# Editing a minibinder against a cyanobacterial racemase family protein

The target is an aspartate/glutamate racemase family protein from Cyanophyceae.

Target sequence, possibly one domain of the protein: MSSQNNREILGILGGIGPLASAAFLKTIYEYTLGEREQDSPIALLYSDPTFPDRTQVLLAGEEEELLEQLIQSLKRMSSFGVAKIVICCITSHHLFARYPLEIREKLISLIDVTLNRVIQSQKQHLLVCTKGTRRLEIFQKHPLWEKAKDYLVLPQGEDIQNIHDVIYQIKQNVDLEMLVPVFEDLLEKYQVESFVAGCTEIHLFSKYFSGHHTPYSSVDPLIIIAEKLAANQLFSLESVK

Starting binder: MSRRGRRRARREALLRRTAALVRALRRYQREKRARGERADLEALRKILRLYFIHFDVTLSARRDGDGFILYIDGKPYRV

This is the structural model for those sequences.
């Protein structure tokens, strides 16, 4: 069992998309920085934007090149000595079972983190994710889905594509404030006061709403990981199997 | 769905997406003005282009006073 006081390194496989993983690294320190920056956690961000489009290749059933590139990057991070790894992309969690065991043992599942918090919340959340995540049923195929589904509202009809397009705009570094009212109208349409950041790009909305005292809250796995890291609970999470 | 029904559905989807964006941008502009700030035309053009990326329609925008005129499929909208 690793100790949280042993300066264990958190690996972040990022660049998929790069703005989300950069924002995640900033969030980690927003939650963990205290009086002495030298007490802050060690993070290794490998930001590689060269992966093929995850939704495109996974929906086409052409996942082998993506899988090979993911494994090689995860092996590279593992050889650096990271204790745990977060893949900062929910759609790529489709391939989780296909990673080598020694890599899987280091991975923190964003799906696990999300669905556990949804169950604990006991309230309704709009599941905001890419078209790929929705069509591959990444959340729905998870063992916790049966317990979580009563707390999740799924976008319907054209909203699936509309949300996917908003995520794509975030990936392109548009002015987020121009998209906020679009996103707020969506939350109002589904009559929820909370959303699940079912795509790591939606982390930017989570941060926006947290900073502006809006009525909306989120279940965001990247925030949850930062909270656990700040509470010295992240590395001990994997010791309870 | 018939060919005529598919064309009508696509046209209606364009109108709904246009209405959603125009409403959102009007709210954005109101808040921007309340802070004494001015929206950037190139940032607006980028969102306009990307928001309609899957539609085959003409898009343009120009500054008009302290706001903008958007042209979406040839129709003007003030934000």
């Amino acid at each position: 069992m690793s100790s949280q006081n042993n300066r264990e390194i958190l690996g972040i496989l990022g660049g998929i998309g790069p703005l989300a993983s950069a924002a995640f690294l900033k969030t980690i320190y927003e939650y963990t920085l205290g009086e002495r920056e030298q007490d802050s956690p060690i993070a290794l961000l490998y930001s590689d934007p060269t992966f093929p489009d995850r939704t495109q290749v996974l929906l086409a059933g052409e996942e082998e090149e993506l899988l090979e590139q993911l494994i090689q990057s995860l092996k590279r991070m593992s050889s650096f000595g990271v204790a745990k790894i977060v893949i900062c992309c929910i759609t790529s969690h489709h391939l989780f079972a296909r990673y080598p065991l020694e890599i899987r043992e280091k991975l923190i599942s964003l799906i696990d983190v999300t669905l556990n918090r949804v169950i604990q919340s006991q309230k309704q959340h709009l599941l905001v994710c890419t078209k790929g995540t929705r069509r591959l049923e990444i959340f729905q195929k998870h063992p916790l889905w049966e317990k979580a589904k009563d707390y999740l509202v799924l976008p319907q009809g054209e909203d699936i594509q509309n949300i996917h397009d908003v995520i794509y705009q975030i990936k392109q570094n548009v002015d987020l404030e121009m998209l906020v009212p679009v996103f707020e109208d969506l939350l109002e349409k589904y009559q929820v006061e909370s959303f699940v950041a079912g795509c790591t790009e939606i982390h930017l909305f989570s941060k926006y709403f947290s900073g502006h005292h809006t009525p909306y809250s989120s279940v965001d796995p990247l925030i949850i990981i930062a909270e656990k890291l700040a509470a010295n609970q992240l590395f001990s999470l994997e010791s309870v199997k | 769905m018939s060919r005529r029904g598919r064309r009508r559905a696509r046209r209606e989807a364009l109108l709904r997406r246009t209405a959603a964006l125009v409403r959102a941008l009007r709210r954005y502009q109101r808040e921007k003005r309340a802070r004494g700030e001015r929206a950037d035309l190139e940032a607006l053009r980028k969102i306009l282009r990307l928001y309609f990326i899957h539609f085959d329609v003409t898009l343009s925008a120009r500054r008009d006073g302290d706001g903008f005129i958007l042209y979406i499929d040839g129709k003007p909208y003030r934000v």

Every structure and effect described here comes from a prediction model, and no binding has been measured.

## Design 1: I47V and K75E

Q: In the model, do I47V in the binder's second helix and K75E in its third strand together tighten or loosen the complex?

A: They tighten it, and this design becomes the parent sequence. The smaller Val47 keeps isoleucine's hydrophobic contacts with target Val174 and Met178 but no longer reaches Leu179. Position 75 makes no lasting target contact with either charge. The contacts do not explain the gain, and neither edit can take sole credit.

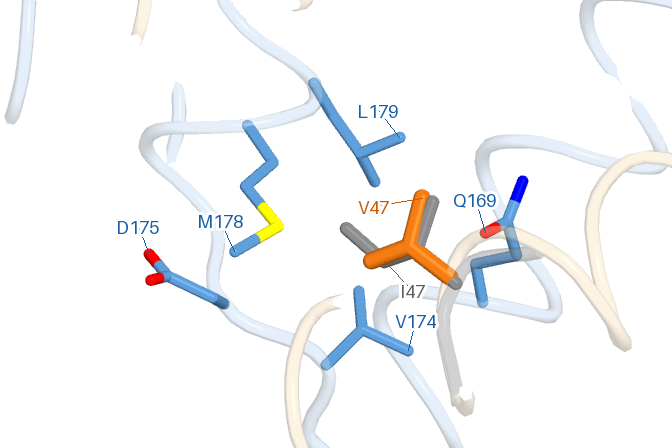
I47V near target Val174, Met178 and Leu179, with the old side chain gray, the new one orange and target residues blue. Each close-up shows one of several predicted models, with close polar atoms joined by dashes; the discussion ignores those that don't recur across predictions.

## Design 2: R23H

Q: Does R23H, in the first helix, hurt or help predicted binding?

A: It hurts. Arg23 forms a salt bridge with target Asp185, which the shorter, mostly neutral histidine replaces with a hydrogen bond. Binder Glu37 also comes close to the like-charged target Glu177. Both changes plausibly weaken the electrostatic attraction, and Arg23 stays.

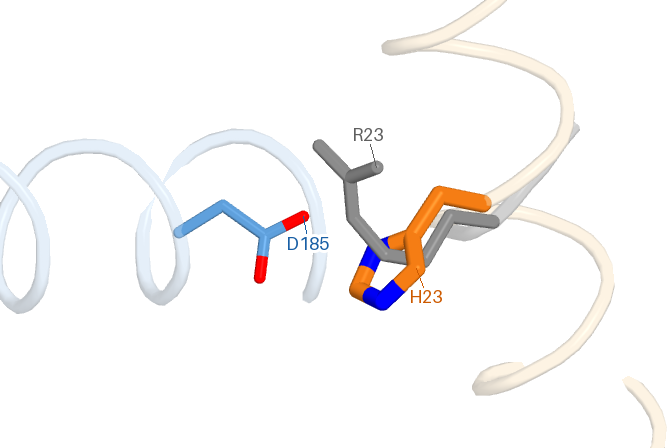
R23H beside target Asp185.

## Design 3: R16I

Q: Is R16I, earlier in that helix, expected to damage the interface?

A: Yes, binding likely suffers. Arg16 lies against target Glu158 and forms a salt bridge with it, whereas the uncharged isoleucine only grazes it. Binder Tyr51 gains contact with target Gln169, but that apparently cannot make up for the lost charge pair. The edit is dropped.

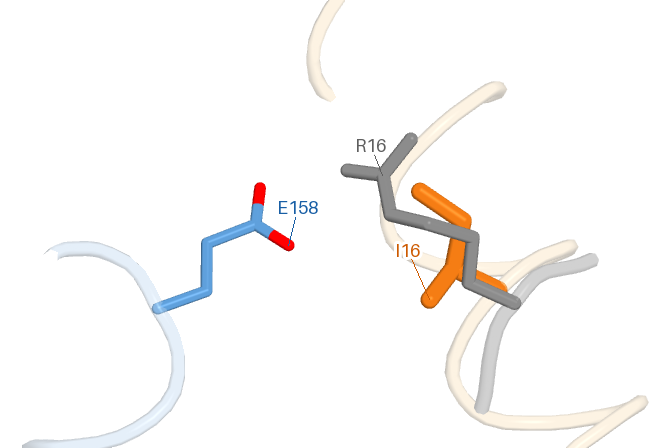
R16I beside target Glu158.

## Design 4: H54N

Q: Does H54N, in a binder loop, tighten or loosen the modelled complex?

A: It loosens it, so His54 stays. Histidine and asparagine both hydrogen-bond to target Asp165, which leaves the loss unexplained by the contacts. The ring may offer a better shape or bonding geometry.

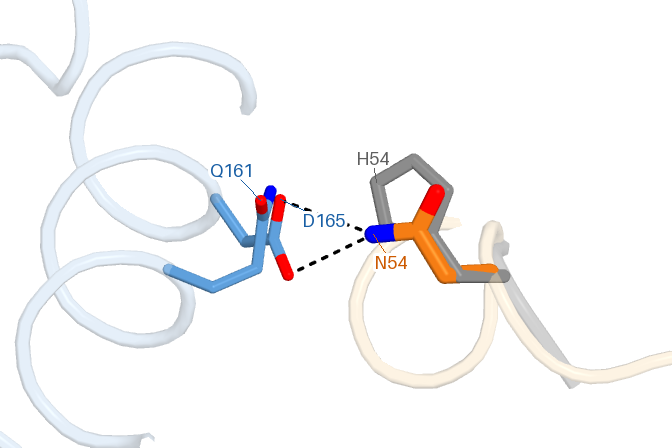
H54N near target Gln161 and Asp165.

## Design 5: L50F

Q: In the prediction, does L50F in the second helix hurt or help binding?

A: It hurts, and the parent sequence stands. Phenylalanine rests against target Gln169 and Gln172 just as leucine does, and binder Tyr51 again picks up Gln169. No lost contact accounts for the result, though a rigid ring may fit less comfortably against these glutamines.

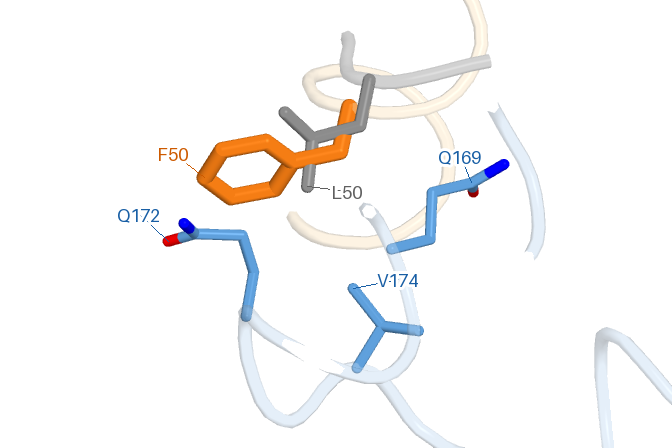
L50F near target Gln169, Gln172 and Val174.

## Design 6: L25I

Q: Would L25I, in the first helix, damage the predicted interface?

A: Yes, severely. Leu25 touches the hydrophobic side chain of target Met178, while Ile25 holds no consistent contact with the target. The two are isomers, so shape is the likely issue: isoleucine branches closer to the backbone and is less at home in a helix. Leu25 is retained.

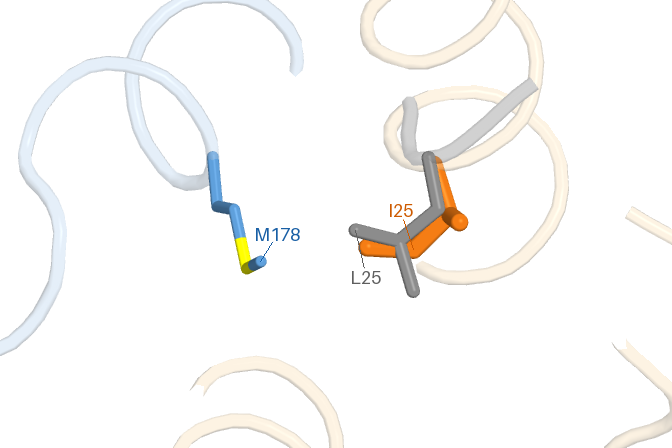
L25I beside target Met178.

## Design 7: A24I

Q: In the model, does the neighbouring edit A24I tighten or loosen the complex?

A: It loosens it greatly and is discarded. Ala24 nestles against target Pro181 and Val182, and with isoleucine the model cannot place the binder reliably. The helix probably approaches the target too closely here to leave room for a bulky, branched side chain.

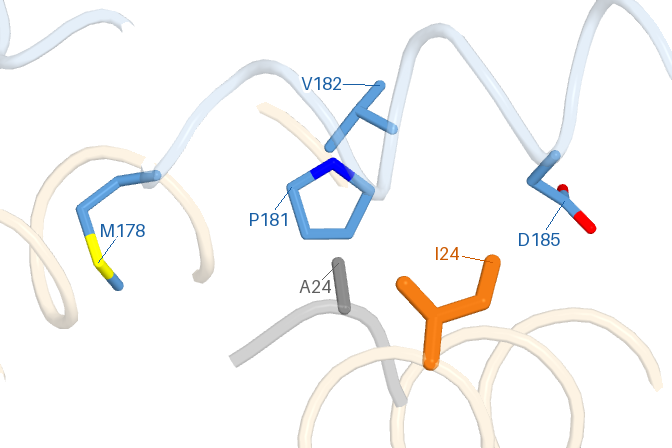
A24I among target Met178, Pro181, Val182 and Asp185.

## Design 8: L50I

Q: Does L50I hurt or help computed binding?

A: It hurts, so Leu50 stays. As with phenylalanine, the contacts with target Gln169 and Gln172 persist and binder Tyr51 gains Gln169. The contacts again give no cause, but the two results suggest that leucine's particular shape matters beyond its hydrophobicity.

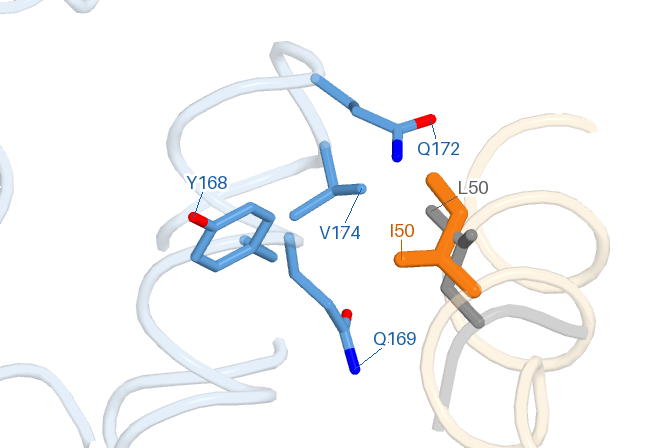
L50I near target Tyr168, Gln169, Gln172 and Val174.

## Design 9: R16K and L21P

Q: Are R16K and L21P, both in the first helix, predicted to damage the interface?

A: Yes, badly, and neither is kept. In the parent sequence, Arg16 pairs with target Glu158 and Leu21 just brushes target Val182. The edited binder has no dependable placement. Lysine preserves the charge, while proline disrupts a helix's backbone hydrogen bonding, so L21P is the likelier cause, although this design cannot separate them.

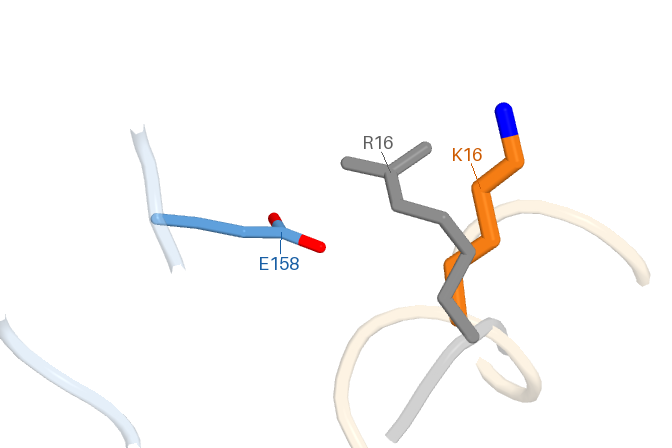
R16K near target Glu158, with the variant laid onto the earlier design's pose.

## Design 10: R27Y

Q: Does R27Y, in the first helix, tighten or loosen the computed complex?

A: It loosens it. Arg27 both leans on target Pro181 and forms a salt bridge with Asp185. Tyrosine preserves the proline contact but has no positive charge to offer the aspartate, which probably explains the loss. Arg27 remains.

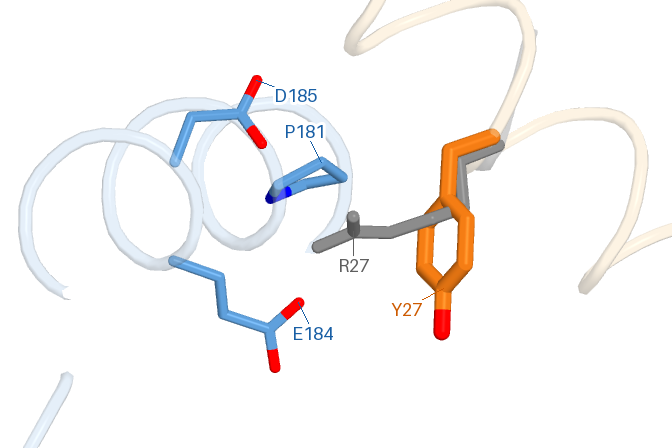
R27Y near target Pro181, Glu184 and Asp185.

## Design 11: L25A

Q: According to the model, does L25A hurt or help binding?

A: It hurts a great deal and is rejected. With alanine replacing the leucine that touches target Met178, no trustworthy arrangement of the complex emerges. Alanine suits helices well, so helix preference alone cannot explain this position. Leucine probably fills space that a methyl group leaves empty.

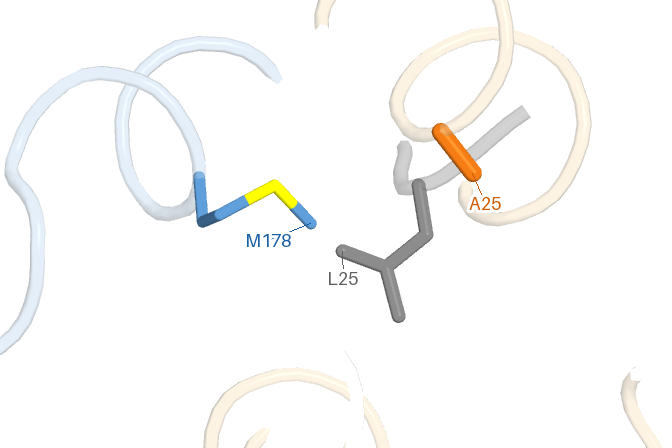
L25A beside target Met178.

## Design 12: E31R

Q: Is E31R, further along the first helix, expected to damage the interface?

A: No, it likely benefits binding, and this design becomes the parent sequence. Glu31 has no regular partner on the target, whereas Arg31 forms a salt bridge with target Glu184. Reversing the charge plausibly turns an unhelpful residue into one that complements an acidic surface. Binder Tyr51 also gains target Gln169, but that contact appears in weaker designs too.

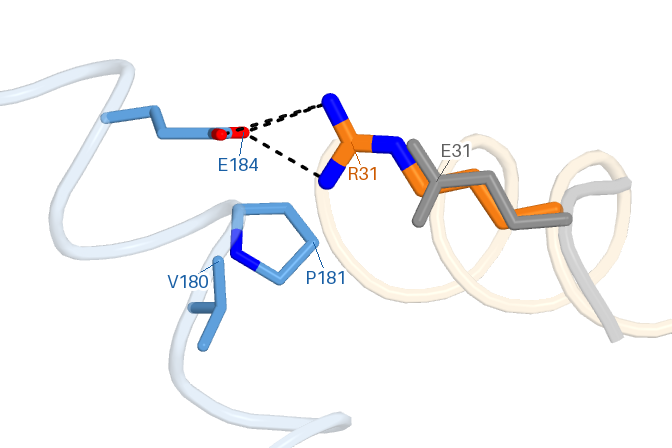
E31R near target Val180, Pro181 and Glu184.

## Design 13: R27M and L44Y

Q: Do R27M in the first helix and L44Y in the second tighten or loosen the modelled complex?

A: They loosen it, and both are dropped. Met27 still touches target Pro181 but gives up arginine's salt bridges with Glu184 and Asp185. Tyr44 meets target Met178, as leucine does.

Elsewhere, binder Tyr28, Ala43 and Lys46 gain contacts with target Asp175, Met178 and the Asn173 backbone, respectively, while binder Lys32 loses its salt bridge with Glu177. Lost charge pairing would fit the R27Y result, but L44Y may also contribute.

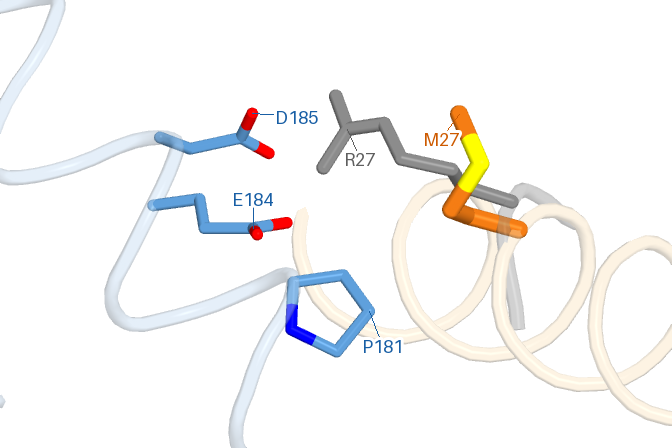
R27M near target Pro181, Glu184 and Asp185.

## Design 14: L25R

Q: Does L25R hurt or help predicted binding?

A: It hurts severely, so Leu25 stays. The model finds no convincing way to seat the binder once arginine replaces the leucine next to target Met178. A charge is probably costly in these hydrophobic surroundings. Together with isoleucine and alanine, this suggests that the position needs leucine's size, shape and nonpolar character.

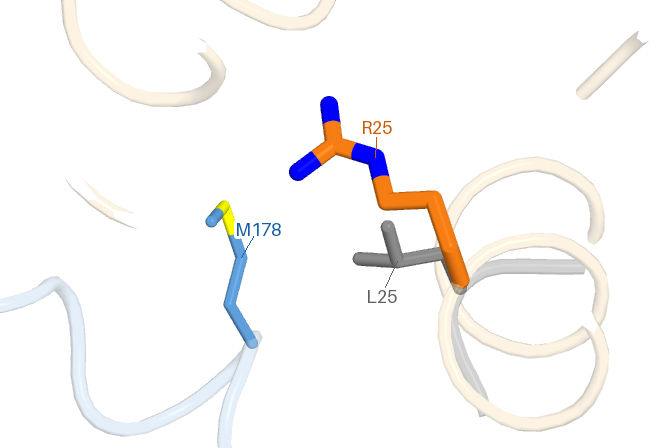
L25R beside target Met178.

## Design 15: Y28L

Q: In the prediction, does Y28L in the first helix damage the interface?

A: Yes, heavily, and it is not kept. Tyr28 hydrogen-bonds to target Asp175 and lies against Glu177 and Met178. Leucine retains the latter contacts but cannot make the hydrogen bond. Binder Leu25 also loses target Met178, and binder Tyr51 loses Gln169. Tyrosine's ring and hydroxyl may together hold this region in place.

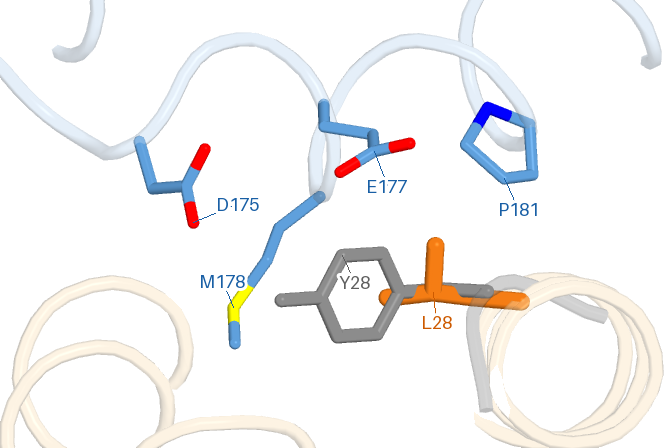
Y28L among target Asp175, Glu177, Met178 and Pro181.

## Design 16: V47F

Q: In the model, does V47F in the second helix tighten or loosen the complex?

A: It tightens it, giving a new parent sequence. Phe47 keeps valine's contacts with target Val174 and Met178 and extends to Leu179, while the backbone of binder Leu50 gains a hydrogen bond to target Gln169. Binder Leu25 and Leu44 lose Met178, and Tyr51 loses Gln169.

The original isoleucine also reaches Leu179, so reach alone is an incomplete explanation. The broad ring may simply cover this hydrophobic patch better.

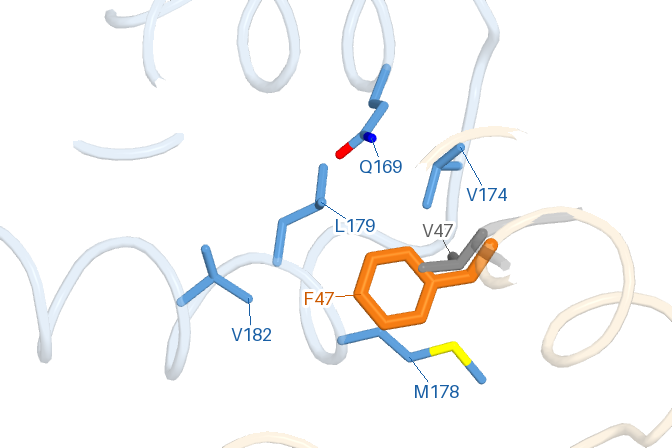
V47F among target Gln169, Val174, Met178, Leu179 and Val182.

## Design 17: Y28N

Q: Does Y28N hurt or help modelled binding?

A: It hurts, and Tyr28 stays. Asparagine still touches target Met178, but it trades the hydrogen bond to Asp175 for one to the Glu177 backbone and no longer lies snugly against Glu177. Binder Leu44 regains Met178. A small polar residue, like leucine, seems to do only part of tyrosine's job.

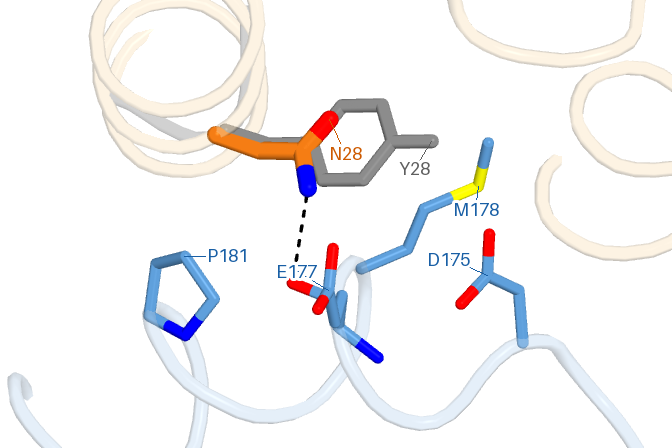
Y28N among target Asp175, Glu177, Met178 and Pro181.

## Design 18: Y28L and F47K

Q: Are Y28L and F47K together expected to damage the interface?

A: Yes, binding likely suffers greatly, and neither is kept. Leu28 retains only target Glu177. Lys47 forms a salt bridge with target Asp175 and still touches Met178, but leaves Val174 and Leu179.

The binder shifts: its Arg17 gains target Gln169 and Val182, and its Ala20 gains Pro181, while its Ala24 loses Val182 and its Arg27 loses Pro181 and Asp185. The new charge pair does not rescue the design. Since Y28L alone is very harmful in an earlier parent sequence, lysine's share is uncertain.

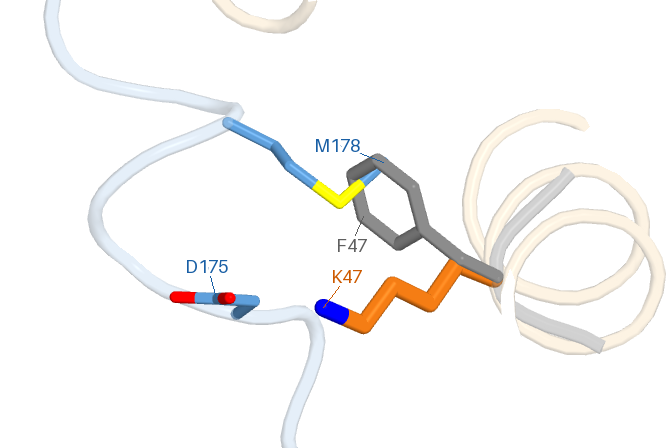
F47K near target Asp175 and Met178, with the old binder laid onto the new pose.

## The resulting binder

Design 16 is the best overall, carrying E31R, I47F (by way of valine) and K75E. Its modelled interface is confident, and it is predicted to bind far better than the starting binder.

Final sequence: MSRRGRRRARREALLRRTAALVRALRRYQRRKRARGERADLEALRKFLRLYFIHFDVTLSARRDGDGFILYIDGEPYRV

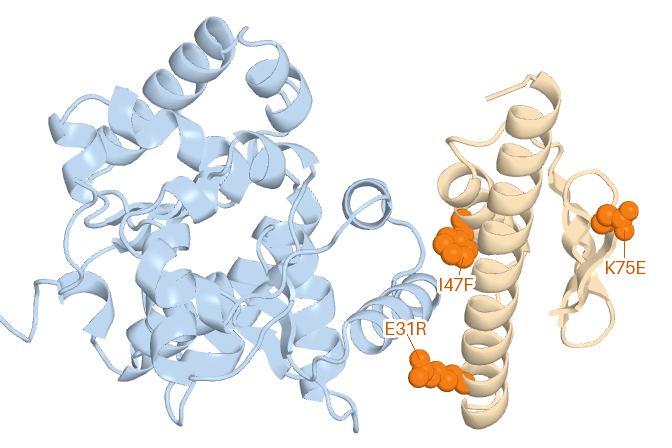
The final complex, with the target pale blue, the binder pale orange and side chains that differ from the start as orange spheres.

## What this target wants

The predictions favor a hydrophobic centre bordered by positive charge. In the centre, binder Phe47 covers target Val174, Met178 and Leu179, a small Ala24 fits against Pro181 and Val182, and Tyr28 combines contact with Met178 and a hydrogen bond to Asp175. Leucine is preferred at binder position 50, beside target Gln169 and Gln172, and strongly preferred at 25. Leu25 loses its target contact in the final design, so it may also support the binder's own fold.

Around this centre, the predictions favor binder Arg23, Arg27 and Arg31 facing target Glu184 and Asp185, and His54 at Asp165. Arg16 is also preferred, although its Glu158 salt bridge is absent from the final model. Binder Lys32 and Arg35 pair with target Glu177, but are not themselves varied.

The predictions argue against bulk at position 24, replacing Leu25 or Tyr28, removing the arginines that face acidic residues and, less certainly, proline within the first helix or lysine at 47.